Shaping a minibinder for a Rieske domain protein

The surface this binder covered, on a Rieske domain-containing protein from Actinomycetes, centered on a strand bearing a tryptophan. Acidic side chains and a short helical turn lay nearby, along with two proline-containing loops.

Target sequence: MIQLCPIADLTPGAVTRIARPDVPVPLALVKVGERVFCVDDTCSHETASLSDGWLDGHEIECPLHESRFDLRTGRPDCPPARRPIRTHVVQVVDGMVCVEEASLALTAETAR

Starting binder, 75 residues: GREYLIRARVDEASKGNQYLQMMIRYYDENGELHPVRPKSYSFPGNLVFPLKNLKDKSDEEIREIVEEIVKELLQ

Modelled complex:
Amino acid sequence: MIQLCPIADLTPGAVTRIARPDVPVPLALVKVGERVFCVDDTCSHETASLSDGWLDGHEIECPLHESRFDLRTGRPDCPPARRPIRTHVVQVVDGMVCVEEASLALTAETAR
Amino acid sequence: GREYLIRARVDEASKGNQYLQMMIRYYDENGELHPVRPKSYSFPGNLVFPLKNLKDKSDEEIREIVEEIVKELLQ
Repeated sequence: MIQLCPIADLTPGAVTRIARPDVPVPLALVKVGERVFCVDDTCSHETASLSDGWLDGHEIECPLHESRFDLRTGRPDCPPARRPIRTHVVQVVDGMVCVEEASLALTAETAR
Repeated sequence: GREYLIRARVDEASKGNQYLQMMIRYYDENGELHPVRPKSYSFPGNLVFPLKNLKDKSDEEIREIVEEIVKELLQ
């Protein structure tokens, strides 16, 4: 597993970006209540960082007015965005938010 | 200068603590929209500042807080 950050670093109402060499893609972490959600940080419609966007409950809005994505499923709320963003299951181990390396593996579509 | 588009909202956490969420953007010379990240802070681009007793503040007080934060972020 890859350790992403301490859970104490997740501020309610904020989107925390994880971008570093040991993480194959930039990730966005959001804590809603007691749950931690992890999704790809790159908007599927435009090359924008979702951590620069607007958080509303379980939805994150792309800063370029593209779409809102559900953090639980990765699905966009309506057109114009039609492709979901990837979601990743995370665990909290000894106060650290962790993700399996296999969850972050690039697909042929992503690698192109 | 440059004009900025600011969206701000007072939100509540689960224990009743309140936060000010801000998003700051601008249009560049080509008409393309860009978000602003803070120069002096480690926070991500979606700017949330936990401030006590926001619900007790008038609209004018909230406006002042937003203006001060924007000034600090744009230095």

All structures and effects on binding described here were computed, not measured. Each mutant was built on the best design so far, called the baseline, and compared with it. Mutations always refer to binder residues.

Mutant 1. R7->N + L33->I + P44->S changed an arginine that lay against target W54 and paired with target E61, a leucine touching target L64, and a proline touching target V15 and S51. The predicted complex was looser than the baseline's. The mutant could not be placed reliably on the target, so its contacts were unknown and no single mutation could be blamed.

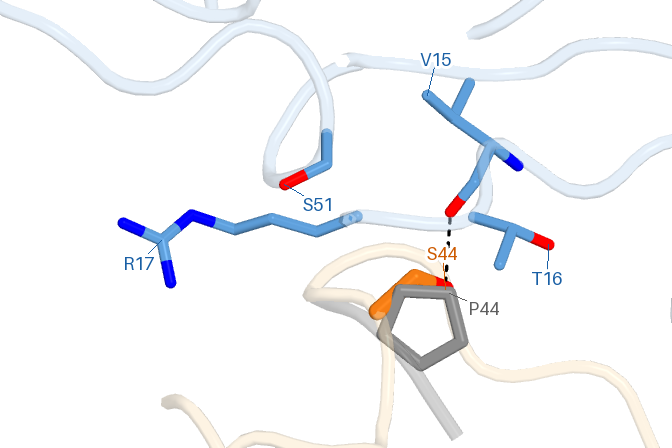
P44->S near target V15, T16, R17 and S51, with the old side chain gray, the new one orange and target residues blue. The close-ups each come from a single predicted structure, whose polar contacts are dashed; only those that persist from model to model count as bonds in the text.

Mutant 2. A8->E + R9->A + R25->Y altered the first two strands. Binder A8 had grazed target W54, while binder R9 had leaned on that ring, hydrogen-bonded to the target L55 backbone and paired with target D56. Binder R25 had bonded to the target P63 backbone. Against the baseline, the trio lowered predicted affinity. No dependable structure emerged, though losing the arginines' polar contacts was a plausible cause.

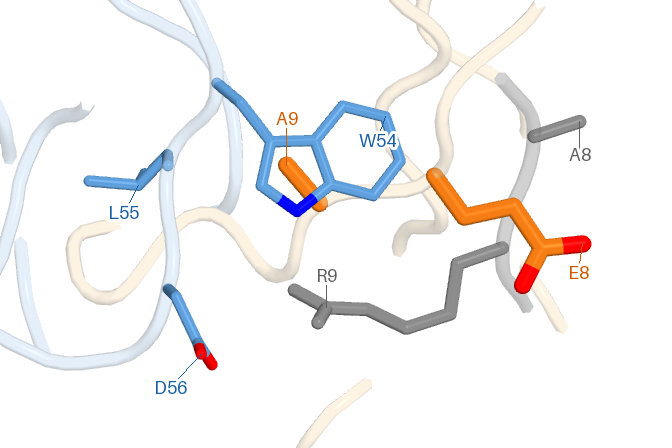
R9->A and A8->E, laid onto the earlier design's pose, beside target W54, L55 and D56.

Mutant 3. A13->D replaced an alanine resting against target P12. Modelled affinity came out far higher, and this became the baseline. The aspartate still touched target P12. Elsewhere, binder N46 moved a hydrogen bond from the backbone of target G53 to that of G13 and met target A14, while binder R37 settled against target D52 and lost its bond to target S49. The gain may have come from this wider adjustment, since the local contact did not explain it.

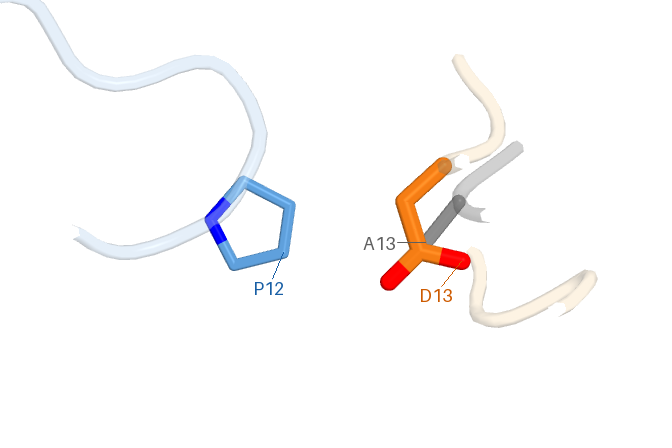
A13->D beside target P12.

Mutant 4. Y19->W + P35->V + R37->K changed a tyrosine covering target P12 and G13, a proline touching target D52, and an arginine salt-bridged to that same aspartate. The set was expected to strengthen the complex greatly, and all three were carried forward. Tryptophan and lysine kept their predecessors' contacts, and valine reached target P63. Binder K15 also gained a salt bridge to target E34, and binder N17 met target P12. A broader ring may have suited the flat proline-glycine patch, but no mutation was tested alone.

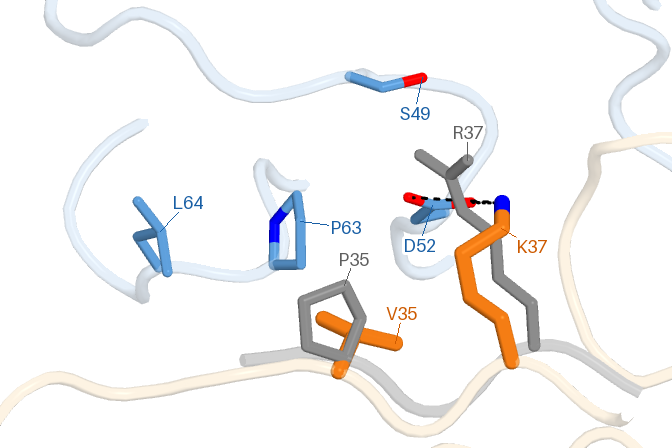
R37->K and P35->V with target S49, D52, P63 and L64.

Mutant 5. R7->E + R9->Y + N46->H replaced both arginines on target W54, along with an asparagine hydrogen-bonded to the backbone of target G13, V15 and S51. The computed complex was far looser than the baseline's and had no trustworthy arrangement. Glutamate near target E61 may have been repelled, although the other two mutations could have mattered as much.

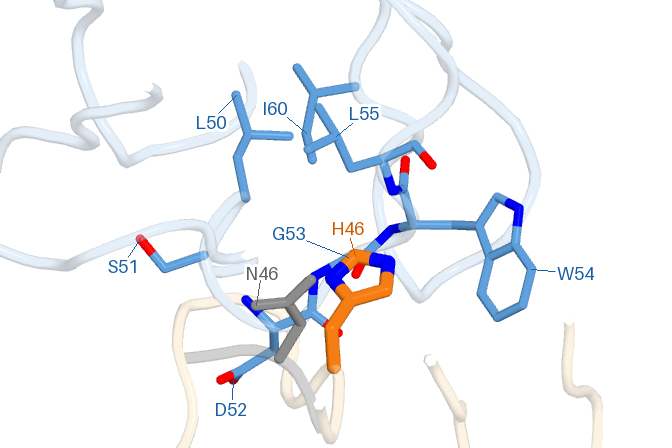
N46->H, laid onto the earlier design's pose, with target L50 through L55 and I60.

Mutant 6. W19->V + M23->T + R25->N changed the tryptophan over target P12 and G13, a methionine spanning target G53, W54 and P63, and the arginine bonded to the target P63 backbone. Relative to the baseline, predicted affinity fell sharply. The binder's position was uncertain, but three shorter side chains probably struggled to reach the same surface.

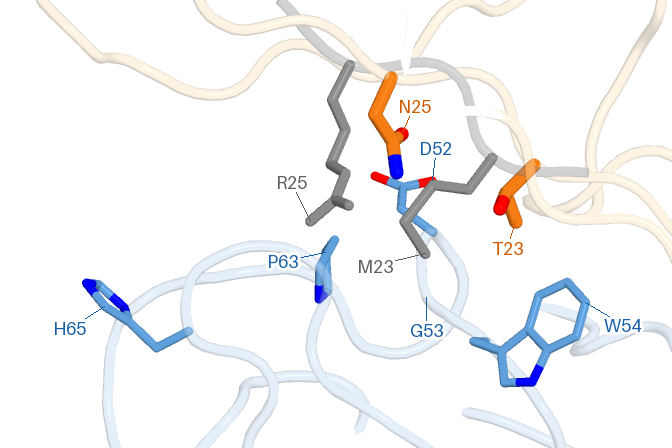
M23->T and R25->N near target D52, G53, W54, P63 and H65.

Mutant 7. Q21->A replaced a glutamine that lay against target W54 and L55 and hydrogen-bonded to the latter's backbone. This mutant's modelled affinity was far lower than the baseline's. Alanine retained only the contact with target W54, and binder R9 lost its salt bridge to target D56. Glutamine's reach and amide group probably helped hold this part of the interface in place.

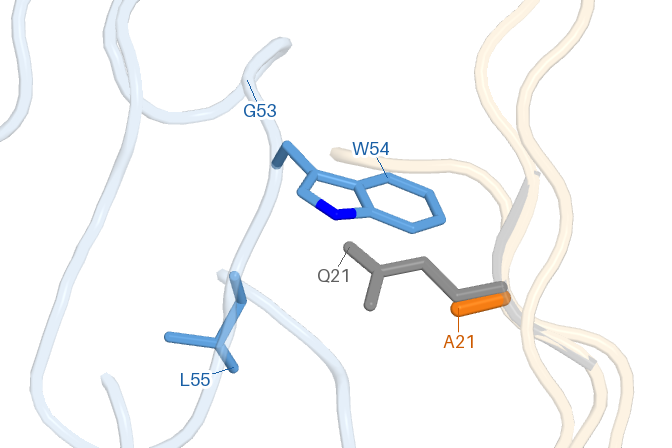
Q21->A beside target G53, W54 and L55.

Mutant 8. A8->Y put an aromatic ring where alanine had only brushed target W54. It was expected to strengthen the complex, and it joined the baseline. Tyrosine hardly touched the target either, but binder F43 gained contact with target A14 and V15, and the backbones of binder P44 and target R17 formed a hydrogen bond. Side chains alternate faces along a strand, so this one probably pointed away from the interface and acted through the binder's own fold.

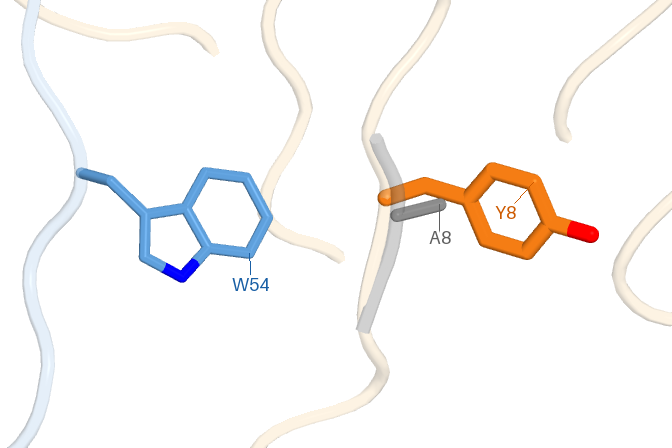
A8->Y near target W54.

Mutant 9. F43->G removed the ring lying across target A14, V15 and T16. The predicted complex was about as tight as the baseline's, and the mutation was not kept. Glycine made no lasting target contact, and binder P44 lost its backbone bond to target R17. Either these contacts were worth little or glycine's flexibility made up for them.

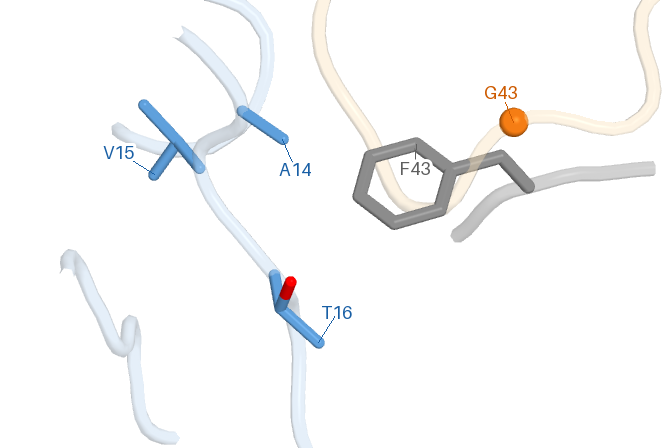
F43->G beside target A14, V15 and T16.

Mutant 10. R25->Y, this time alone, replaced the arginine bonded to the target P63 backbone. It lowered computed affinity from the baseline. Tyrosine found no stable partner, binder M23 lost touch with target P63, and binder K37 no longer pressed against target D52. A rigid ring probably could not deliver a hydrogen bond where the flexible arginine had.

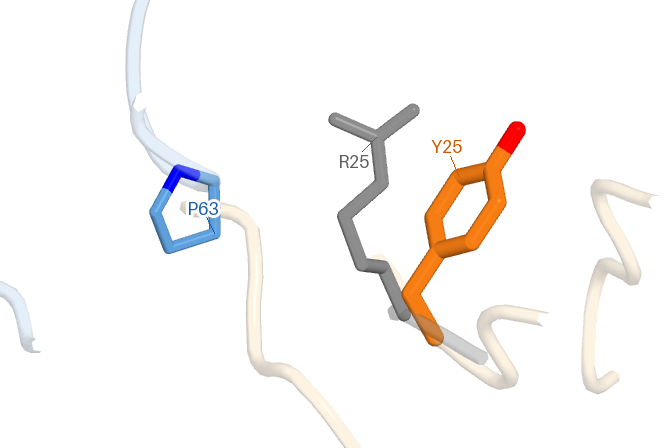
R25->Y near target P63.

Mutant 11. R9->A + L33->F + G45->A changed the arginine engaging target W54, L55 and D56, the leucine on target L64, and a glycine skimming target V15, S51 and D52. Modelled affinity was far below the baseline's. Binder A9 still touched target W54 but made neither polar bond, binder F33 added target P63, and binder A45 stayed marginal. The missing arginine bonds were a likely cause, though not an isolated one.

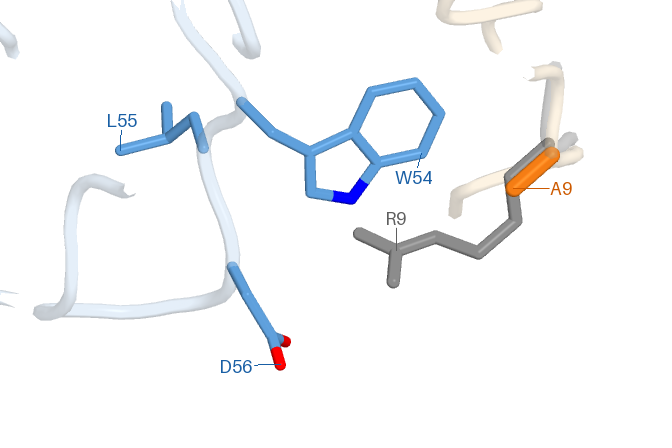
R9->A beside target W54, L55 and D56.

Mutant 12. F43->N put a small amide in place of the ring on target A14, V15 and T16. It was expected to weaken the complex. Asparagine held no steady contact, binder N17 left target P12, and binder N46 switched a hydrogen bond from target G13 back to G53. Since glycine had been tolerated, the cost probably came from asparagine rearranging the loop rather than from losing the ring.

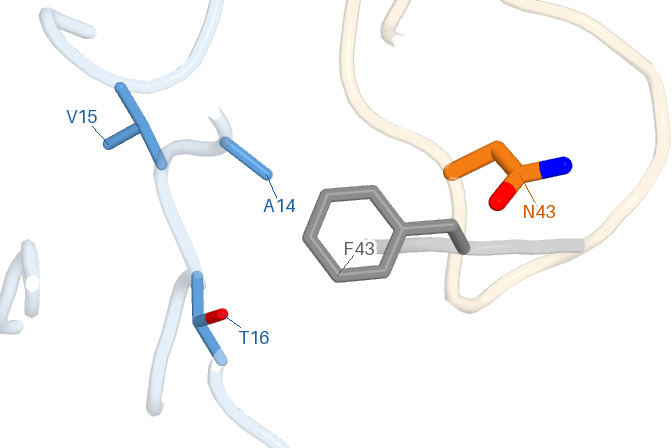
F43->N beside target A14, V15 and T16.

Mutant 13. R9->I + K15->N + F43->W changed the partners of target D56 and E34, plus the ring on target A14, V15 and T16. The modelled complex was looser than the baseline's. Isoleucine stayed against target W54, but both salt bridges and position 9's bond to target L55 disappeared. Tryptophan touched target D9 and T16. The lost polar contacts were plausible causes, though their effects could not be separated.

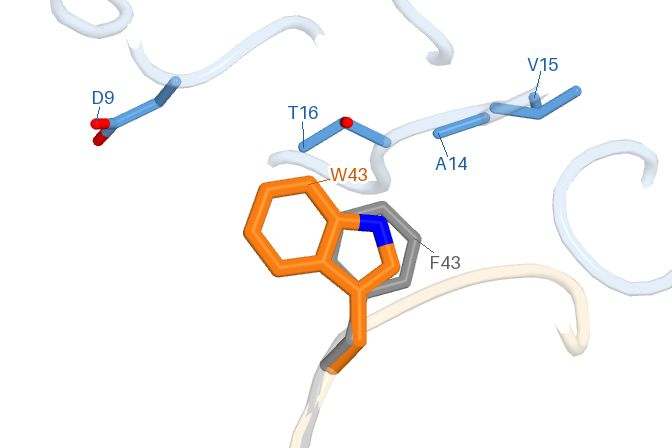
F43->W with target D9, A14, V15 and T16.

Mutant 14. R7->I replaced an arginine that touched target W54 and paired with target E61, while sitting near the like-charged target R68. Compared with the baseline, it reduced predicted affinity. Isoleucine kept the tryptophan contact but lost the salt bridge, suggesting that the charge pair had outweighed any nearby repulsion.

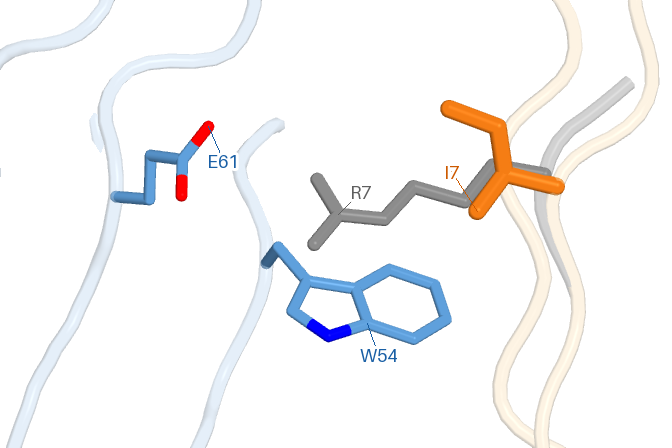
R7->I beside target W54 and E61.

Mutant 15. Q21->I put a branched hydrocarbon in place of the glutamine that touched target W54 and bonded to the target L55 backbone. Computed affinity was far lower than the baseline's. Isoleucine met target A14 instead, and the salt bridges to target D56 and E34 were lost. Together with the alanine result, this suggested that nonpolar bulk could not stand in for the amide's hydrogen bond.

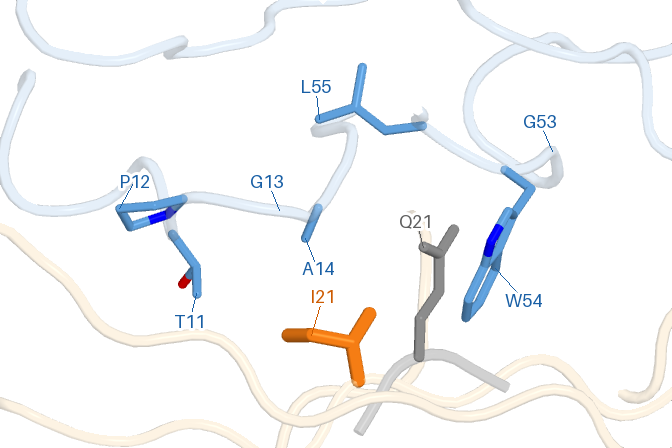
Q21->I with target T11 through A14 and G53 through L55.

Mutant 16. F43->Y added a hydroxyl to the ring on target A14, V15 and T16. It was expected to leave the complex essentially unchanged, and the baseline stood. Tyrosine hydrogen-bonded to target T16 but gave up target V15. This may have been an even trade, as a new hydrogen bond must compete with water.

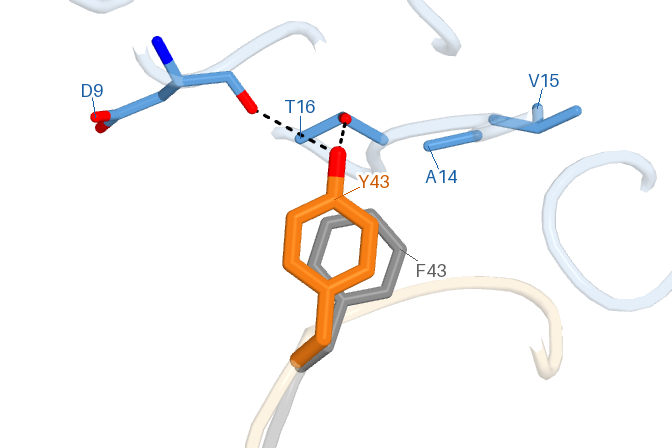
F43->Y with target D9, A14, V15 and T16.

Mutant 17. Y8->L replaced the tyrosine that only grazed target W54. The predicted complex was far looser than the baseline's. Leucine was just as peripheral, yet binder F43 left target A14 and V15, and binder K37 no longer rested on target D52. This again suggested an indirect effect on the binder's shape, though the contacts did not explain its size.

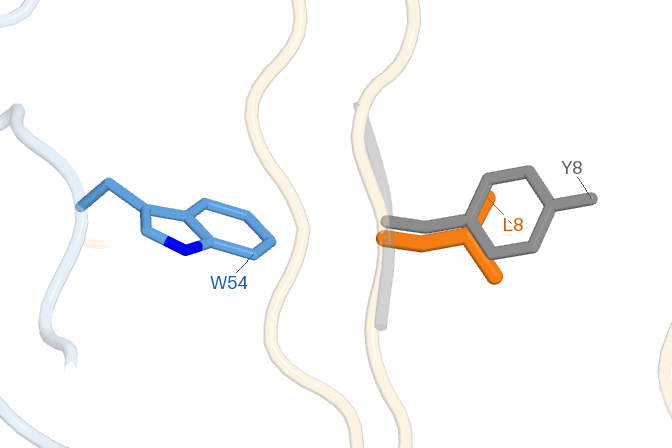
Y8->L near target W54.

Mutant 18. R25->L exchanged the arginine bonded to the target P63 backbone for leucine. Against the baseline, it lowered predicted affinity steeply. Leucine scarcely reached that proline, and binder N17, M23 and K37 each lost a contact. As with tyrosine, the missing hydrogen bond probably unsettled neighboring interactions.

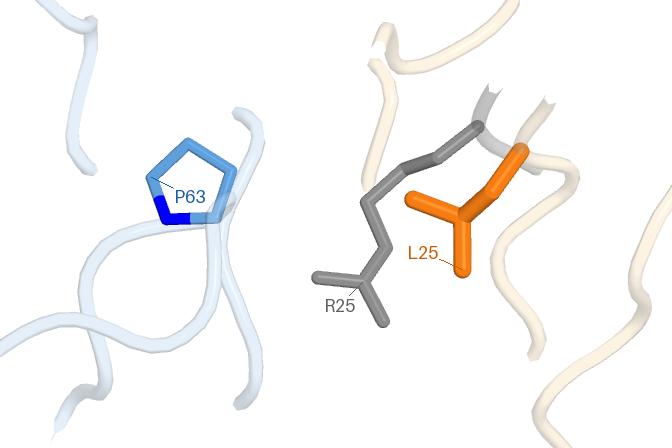
R25->L near target P63.

The best design overall was mutant 8, which carried A8->Y + A13->D + Y19->W + P35->V + R37->K. It was predicted to bind far better than the start, with a confidently modelled interface.

Final sequence: GREYLIRYRVDEDSKGNQWLQMMIRYYDENGELHVVKPKSYSFPGNLVFPLKNLKDKSDEEIREIVEEIVKELLQ

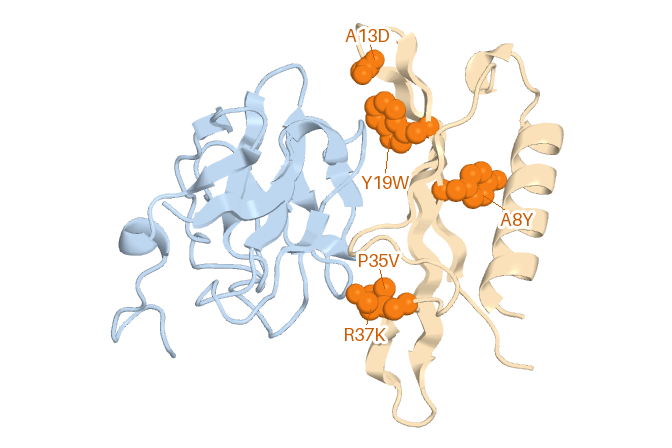
The whole final complex, with the target pale blue, the binder pale orange and side chains that differ from the start as orange spheres.

The predictions favored a binder that covered target W54 with long side chains ending in polar groups. Binder R7 and R9 paired with target E61 and D56, while binder Q21 and R25 bonded to the backbone of target L55 and P63. Single mutations supported positions 7, 21 and 25, whereas the evidence for position 9 came from combinations. Around this center, the favored binder placed W19 over target P12 and G13, and nonpolar M23, L33 and V35 by target P63 and L64. Its K15 and K37 faced target acids, and its N46 bonded to target backbone. None of those surrounding residues was tested alone.

The predictions also preferred tyrosine at binder position 8 and aspartate at 13, apparently for indirect reasons, while position 43 accepted phenylalanine, tyrosine or glycine. They argued against leucine at 8, asparagine at 43, and above all against trading the central hydrogen bonds and salt bridges for nonpolar contact alone.